# Fitting a nanobody to a RelE/StbE toxin

How do you cover a hydrophobic surface when charged groups sit right beside it? That is the problem at this site on the RelE/StbE replicon stabilization toxin, where helices and strands bring phenylalanine, methionine and leucine together with glutamate, aspartate and lysine. Burying the oily groups is generally favorable, but taking water away from a charge has a cost.

Here is the target: MRHSFEVSKSLEKEMEKLQKKNKRRFEALLSKMGEILDNPYHFKPLRHDMKGLRRVHIDKSFVLVFEIVEAENKVIFWDIAHHDDIYK

And here is the starting nanobody: EVQLVESGGGLVQPGGSLTLSCAASGFTFYLFDMAWYRQAPGKKRELVAGISTGGSTKYMDSVKGRFTISRDNAKNSVYLQMNSLRAEDTAVYYCARTLMSSSGRTLVDHWGQGTLVTVSS

The predicted pose of the binder on its target:
């Protein structure tokens, strides 16, 4: 199973902020992205979200949002957010 | 848009040296792992060297001790210093933006156009 990847501009901006201000979380994000790329389907969509977006915790407080575009065998990493802010 | 532009390829004699450069634009360079790949005629493209955001490096076995990958985040550039070149190093060399999977595979989302290195007496 081979997927390419893409990182959204929004996530790129958040990654820049994390690298400067919270390197531990930045590294947790990179580690989780690597896990997703090895097996994207392992991380199922959260309950009540059937739009194809998948959410996975990178640590206790923050969630990475991604999508699998099956037609292109591509994973799009969309965003990171505090789990309390998922609805915003 | 992500752009990766290689330079520095050319003709060199066995035992010689060459430095390849890759200029990156269109993204926040220091956030991403980078790598050099090569493709010899009739062969599959193969990883030569990778460098992480933190500066950790890895190399294919046949180039260890001869090639050095480096990056300069202030110049948005990746380099490959190639020493003790051999005929089998002849290939088109590609710069790549990468991510490492948890199993250790290096995955590429963008390639440069390539630069040709020919090692011939």
């Amino acid at each position: 199973m081979r997927h390419s990847f893409e990182v959204s501009k929004s996530l790129e901006k958040e990654m820049e902020k994390l690298q400067k201000k919270n390197k531990r979380r930045f590294e947790a994000l990179l580690s989780k992205m690597g896990e997703i790329l090895d097996n994207p389907y392992h991380f199922k969509p959260l309950r009540h979200d059937m739009k194809g977006l998948r959410r996975v915790h990178i640590d206790k407080s923050f969630v990475l949002v991604f999508e699998i575009v099956e037609a292109e065998n591509k994973v799009i990493f969309w965003d990171i957010a505090h789990h309390d802010d998922i609805y915003k | 848009e992500v752009q990766l532009v290689e330079s520095g390829g050319g003709l060199v004699q066995p035992g010689g040296s060459l430095t390849l450069s890759c200029a990156a634009s269109g993204f926040t360079f220091y956030l991403f792992d980078m790598a050099w790949y090569r493709q010899a005629p009739g062969k599959k493209r193969e990883l030569v060297a990778g460098i992480s955001t933190g500066g950790s490096t890895k190399y294919m076995d046949s180039v260890k001790g001869r090639f050095t990958i480096s990056r300069d985040n202030a110049k948005n550039s990746v380099y490959l210093q190639m020493n003790s070149l051999r005929a089998e190093d002849t290939a088109v060399y590609y710069c790549a933006r990468t991510l490492m999977s948890s199993s250790g595979r290096t995955l590429v989302d963008h390639w440069g156009q390539g630069t040709l290195v020919t090692v011939s007496s």

Numbering runs sequentially along each chain, with no antibody scheme. However plausible they look, the structures and binding effects that follow are all computed, and none is measured.

At the start, two binder loops make the interface. In CDR1, Gly26 and Thr28 hydrogen-bond to the target's Lys9 and Glu12, while the binder's Tyr30, Leu31 and Phe32 pack nearby. In CDR3, Leu99, Leu107 and Asp109 meet the patch formed by target Phe5, Met33 and Leu37, and the binder's Ser101, Ser102, Ser103 and Arg105 gather around target Asp38. Each design makes one mutation in the running best, initially this starting nanobody.

Design 1. We begin in CDR3 with leucine 99 to isoleucine, and predicted affinity falls. Leucine rests against target Phe5, Met33 and Leu37, whereas the isoleucine variant cannot be placed reliably. The two are equally large and both hydrophobic, so branching closer to the backbone may be awkward in the loop as it stands. We keep leucine.

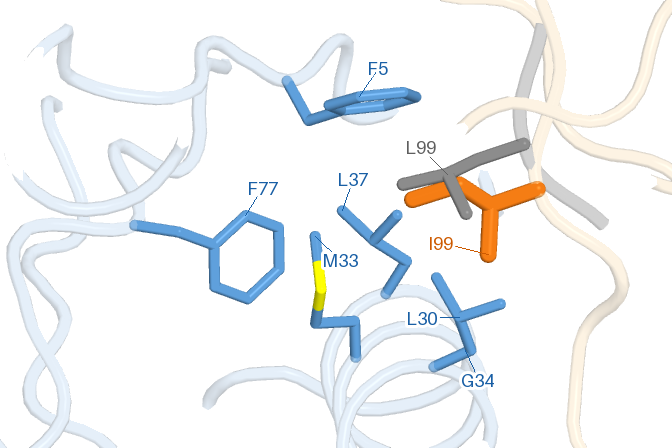
Leucine 99 to isoleucine, with the old side chain in gray, the new one in orange, and target residues including Phe5, Met33 and Leu37 in blue. Dashes in these pictures mark polar contacts in a single prediction; a bond that most other predictions lack is treated as absent in the text.

Design 2. Further along CDR3, aspartate 109 to leucine is expected to hurt. Aspartate lies against target Phe5, and an oily side chain might seem a better neighbor for that ring. Yet no dependable binding arrangement emerges, which suggests that hydrophobicity alone does not satisfy this position.

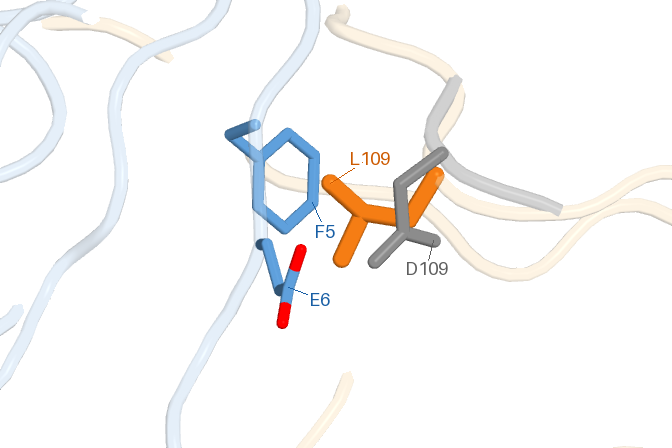
Aspartate 109 to leucine, overlaid on the earlier design's pose beside target Phe5 and Glu6.

Design 3. With serine 102 to proline, in CDR3, predicted affinity holds about level. Serine's backbone hydrogen-bonds to target Gly34 and Asp38. Proline, which has no amide hydrogen, loses those bonds and rests against target Gly34 and Glu35, while binder Phe32 loses contact with target Glu12. The bonds appear dispensable, but with no advantage to the change, serine stays.

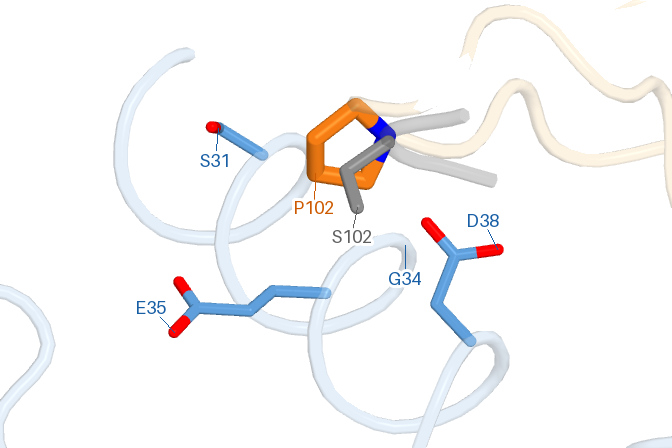
Serine 102 to proline, with target Ser31, Gly34, Glu35 and Asp38.

Design 4. In CDR1, threonine 28 to arginine lowers predicted affinity. Threonine touches target Glu12 and hydrogen-bonds to it through both backbone and side chain. Arginine could in principle pair with that acid, but the variant's position on the target becomes uncertain. A complementary charge is apparently no guarantee of replacing a compact, well-placed hydroxyl.

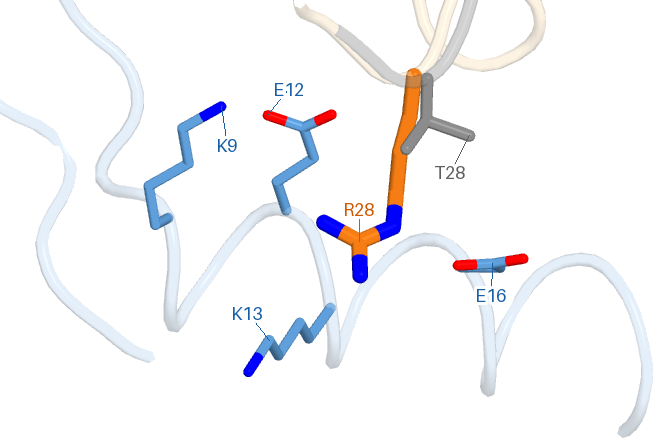
Threonine 28 to arginine, overlaid on the earlier pose near target Lys9, Glu12, Lys13 and Glu16.

Design 5. Back in CDR3, we try leucine 99 to arginine, which is expected to hurt. Leucine's packing with target Phe5, Met33 and Leu37 gives way to a complex too uncertain to interpret. The likely difficulty is that these nonpolar side chains offer little compensation for stripping water from a charge.

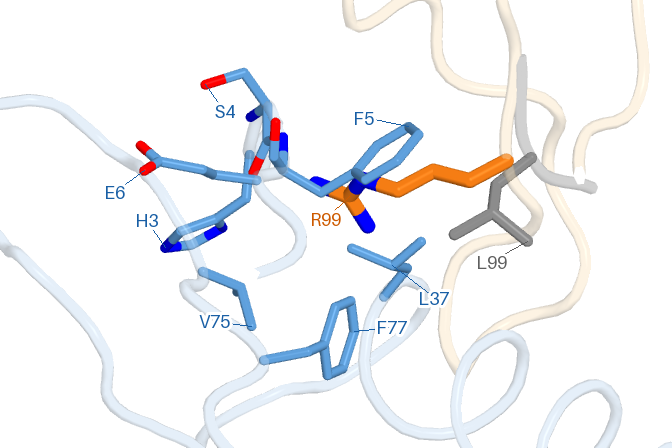
Leucine 99 to arginine, superimposed on the earlier pose among target residues including Phe5, Leu37 and Phe77.

Design 6. Changing leucine 31 to tyrosine, in CDR1, makes predicted affinity fall. Leucine nestles among target Met15, Glu16, Gln19 and Phe26, all on helices. With tyrosine, the binder has no trustworthy placement. A rigid ring tipped with a hydroxyl may be too long or too polar for that space.

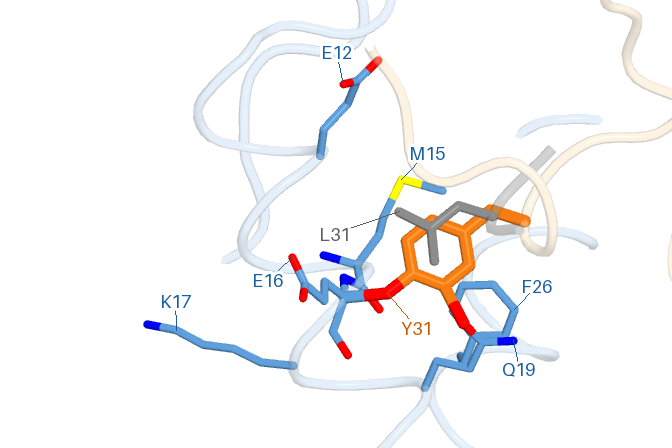
Leucine 31 to tyrosine, with target residues including Met15, Glu16, Gln19 and Phe26.

Design 7. Also in CDR1, phenylalanine 27 to methionine leaves predicted affinity about the same. Either side chain only grazes target Glu12, so little direct contact is at stake. Binder Tyr30 picks up a hydrogen bond to target Glu16 without evident benefit, and the running best is unchanged.

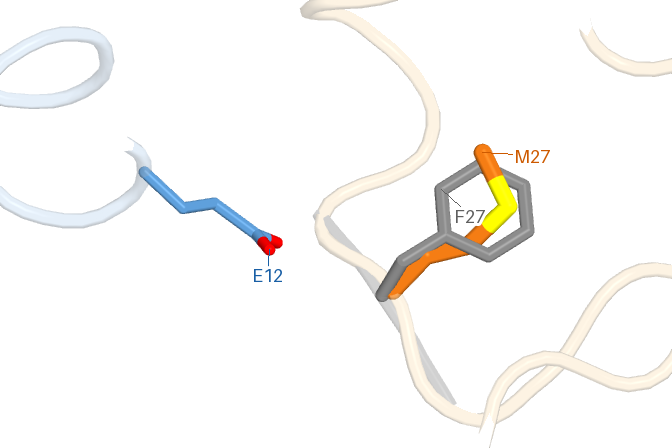
Phenylalanine 27 to methionine, beside target Glu12.

Design 8. Next comes leucine 107 to serine, in CDR3, and predicted affinity rises. Leucine leans on target Leu37. Serine instead hydrogen-bonds to the target's Arg2 and His3 backbone, and touches its Arg2 and Phe5. Elsewhere, binder Ser101 gains contact with target Gly34, while binder Ser102 loses its backbone hydrogen bonds and binder Thr28 its packing against target Glu12. A small polar residue may suit this edge of the patch better. This design becomes the running best.

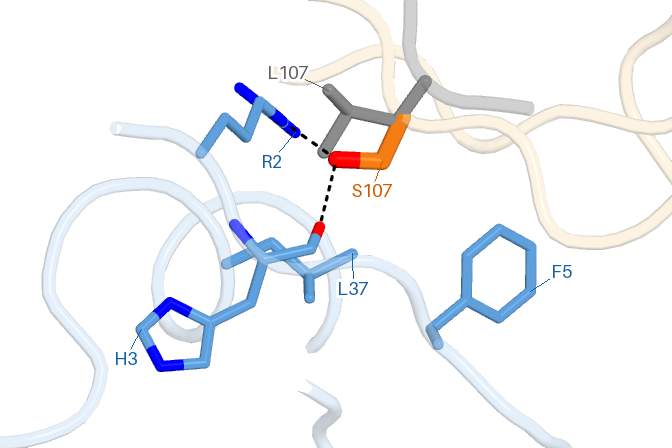
Leucine 107 to serine, with target Arg2, His3, Phe5 and Leu37.

Design 9. With Ser107 carried forward, aspartate 109 to tyrosine sends predicted affinity sharply down. One could imagine the new ring stacking on target Phe5, where aspartate rests, but no credible complex results. Taken with the leucine variant, this suggests that position 109 has little tolerance for bulk.

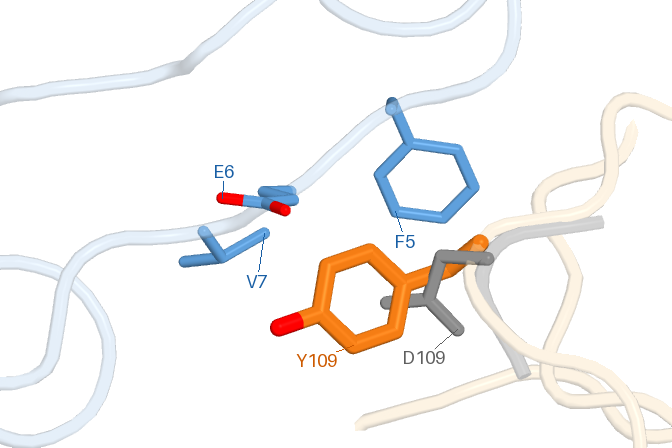
Aspartate 109 to tyrosine, with target Phe5, Glu6 and Val7.

Design 10. Leucine 99 to glutamine is expected to hurt badly. It puts a polar amide where leucine meets target Phe5, Met33 and Leu37, and the binding geometry is left unresolved. Glutamine is neutral, so the trouble here seems to extend beyond charge to polar groups that lack hydrogen-bonding partners.

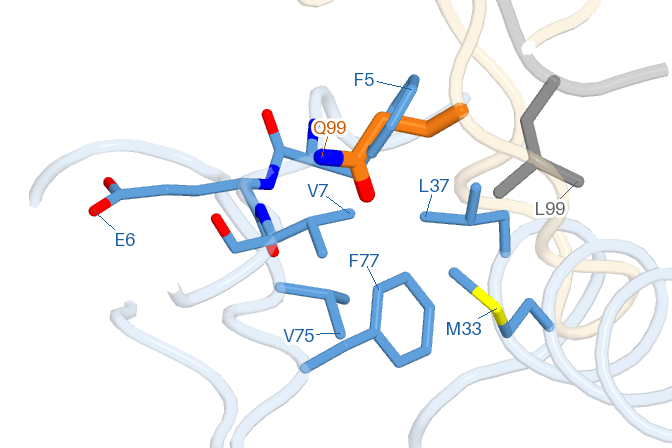
Leucine 99 to glutamine, overlaid on the earlier pose with target residues including Phe5, Met33 and Leu37.

Design 11. For threonine 106 to serine, in CDR3, predicted affinity hardly moves. Threonine only brushes target Arg2, and serine makes no consistent contact with the target. The missing methyl group seems to contribute little, and the mutation is not carried forward.

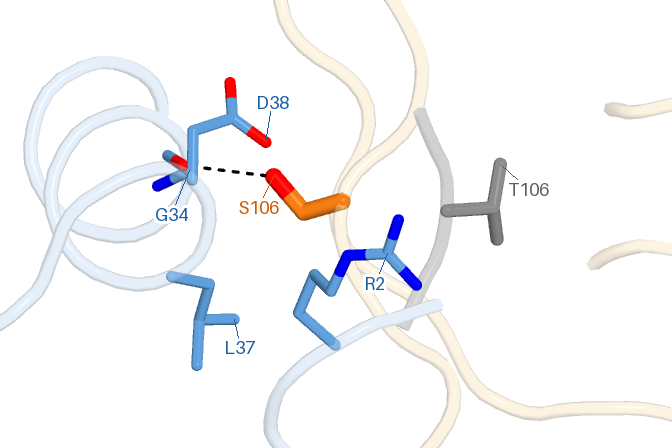
Threonine 106 to serine, with target Arg2, Gly34, Leu37 and Asp38.

Design 12. We return to CDR1 for phenylalanine 32 to histidine, and predicted affinity falls steeply. In the running best, phenylalanine lies against target Glu12 and Met15, while the histidine variant finds no reliable fit. Both residues are aromatic, so the larger, less polar face of phenylalanine is probably what matters beside the methionine.

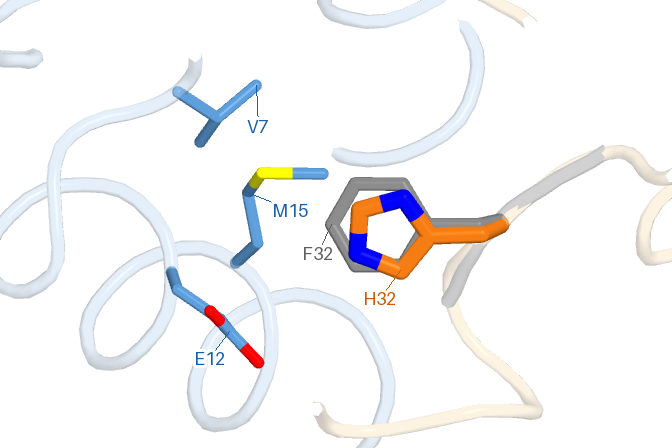
Phenylalanine 32 to histidine, superimposed on the earlier pose near target Val7, Glu12 and Met15.

Design 13. Aspartate 109 to glycine is expected to help a great deal. Aspartate presses on target Phe5, which glycine scarcely reaches. Binder Thr28 regains its packing with target Glu12, and binder Ser107 now touches target Leu37, giving up the target's His3 backbone and Phe5. Removing the side chain may relieve crowding, avoid burying a charge, or free the loop to settle. Crowding would also account for leucine and tyrosine at this position. Gly109 joins Ser107 in the running best.

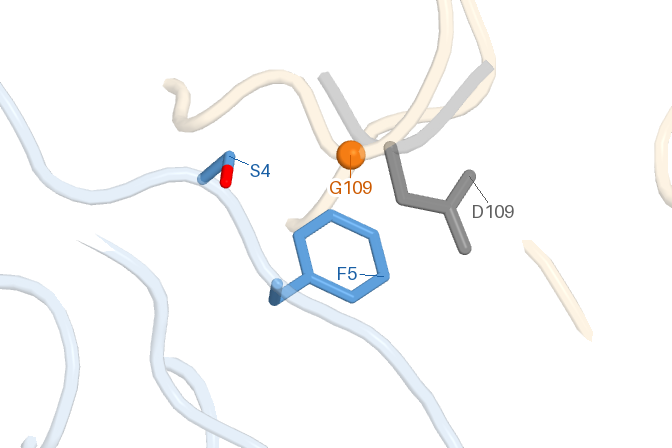
Aspartate 109 to glycine, beside target Ser4 and Phe5.

Design 14. Phenylalanine 27 to valine brings predicted affinity down. Both residues make only glancing contact with target Glu12, so the contacts do not explain the result. Since methionine is tolerated in design 7, a longer side chain may support the shape of CDR1 in a way that short, branched valine cannot.

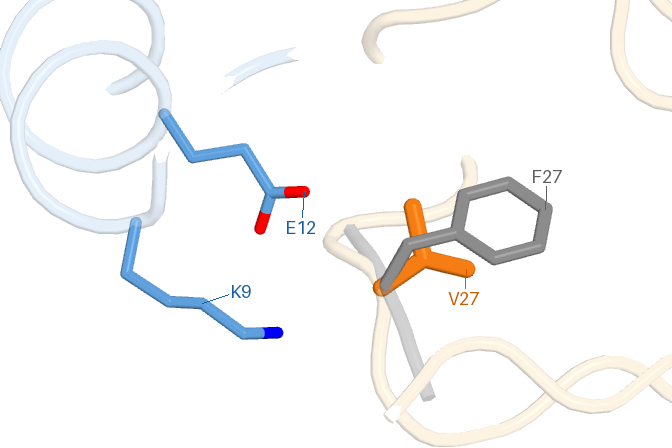
Phenylalanine 27 to valine, with target Lys9 and Glu12.

Design 15. In CDR3, serine 101 to tyrosine is expected to hurt. Serine touches target Gly34 and hydrogen-bonds to target Asp38. Tyrosine spreads across the target's Gly34, Leu37 and Asp38 but loses that bond, and binder Ser103 loses its side-chain bond to the same aspartate. Broader packing apparently fails to repay the loss of hydroxyl partners for the carboxylate.

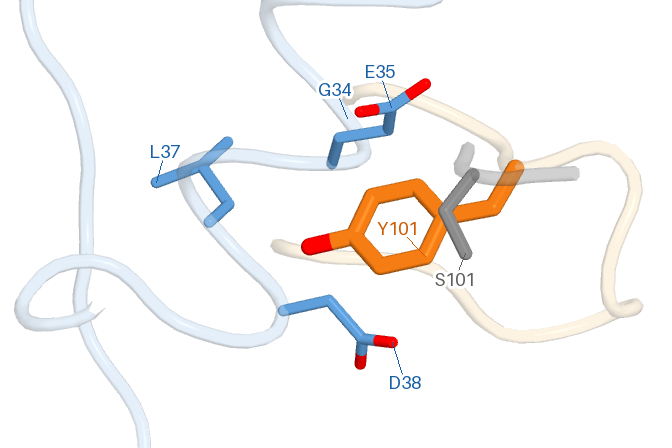
Serine 101 to tyrosine, with target Gly34, Glu35, Leu37 and Asp38.

Design 16. With threonine 28 to lysine, predicted affinity is essentially unchanged. The backbone hydrogen bond and packing with target Glu12 survive, while the hydroxyl's bond is exchanged for a salt bridge to target Glu16. It looks like an even trade, and suggests that arginine's difficulty here is not simply its charge. Threonine stays.

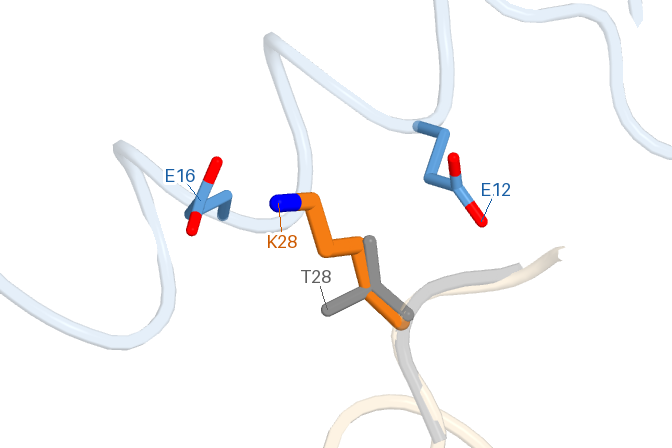
Threonine 28 to lysine, with target Glu12 and Glu16.

Design 17. We revisit leucine 99 to isoleucine, now with Ser107 and Gly109 in the binder, and predicted affinity rises. Isoleucine meets the same target residues as leucine, Phe5, Met33 and Leu37, so the partners alone do not explain the gain. The same mutation is expected to hurt in design 1, and perhaps the altered loop now accommodates its branching. We cannot tell which of the earlier changes allows this. Isoleucine is kept.

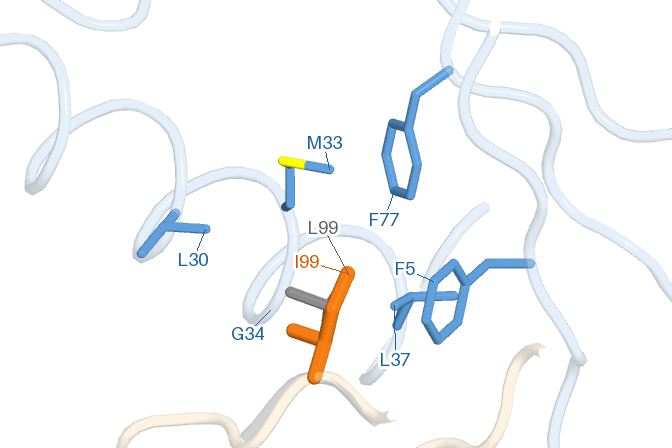
Leucine 99 to isoleucine, with target Phe5, Leu30, Met33, Gly34, Leu37 and Phe77.

That last design is the best overall, with a confidently modelled interface and predicted binding far better than at the start. It combines leucine 99 to isoleucine, leucine 107 to serine and aspartate 109 to glycine, all in CDR3.

Here is its sequence: EVQLVESGGGLVQPGGSLTLSCAASGFTFYLFDMAWYRQAPGKKRELVAGISTGGSTKYMDSVKGRFTISRDNAKNSVYLQMNSLRAEDTAVYYCARTIMSSSGRTSVGHWGQGTLVTVSS

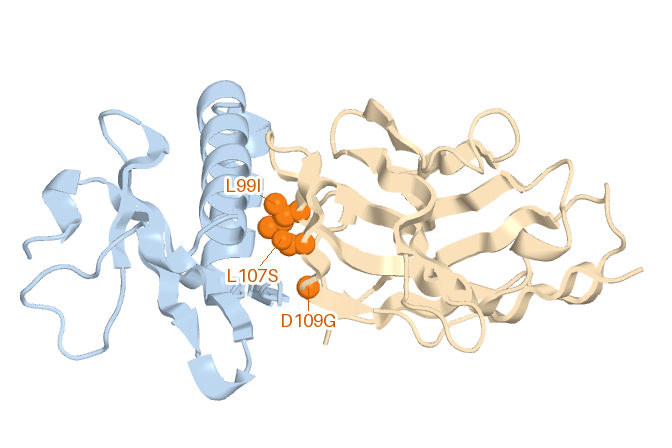
The whole final complex, with the target in pale blue, the binder in pale orange, and side chains that differ from the start as orange spheres.

So what does this target want from a binder? The predictions favor nonpolar side chains of the appropriate shape at three binder positions: leucine at 31 against target Met15 and Phe26, phenylalanine at 32 against target Val7 and Met15, and an aliphatic residue at 99 against target Phe5, Met33 and Leu37. Isoleucine is preferred at 99 once the binder has serine at 107 and glycine at 109.

Around these anchors, the predictions favor keeping compact hydrogen-bonding groups: binder Thr28 for target Glu12, though lysine does about as well, and binder Ser101 and Ser103 for target Asp38. Binder positions 102 and 106 tolerate the changes tried, and 27 accepts methionine.

In the binder, the predictions argue against polar or charged replacements for the anchors, bulk at 101 or 109, arginine at 28 and valine at 27. Above all, they favor close hydrophobic packing with small residues beside it, each side chain judged within the loop that carries it.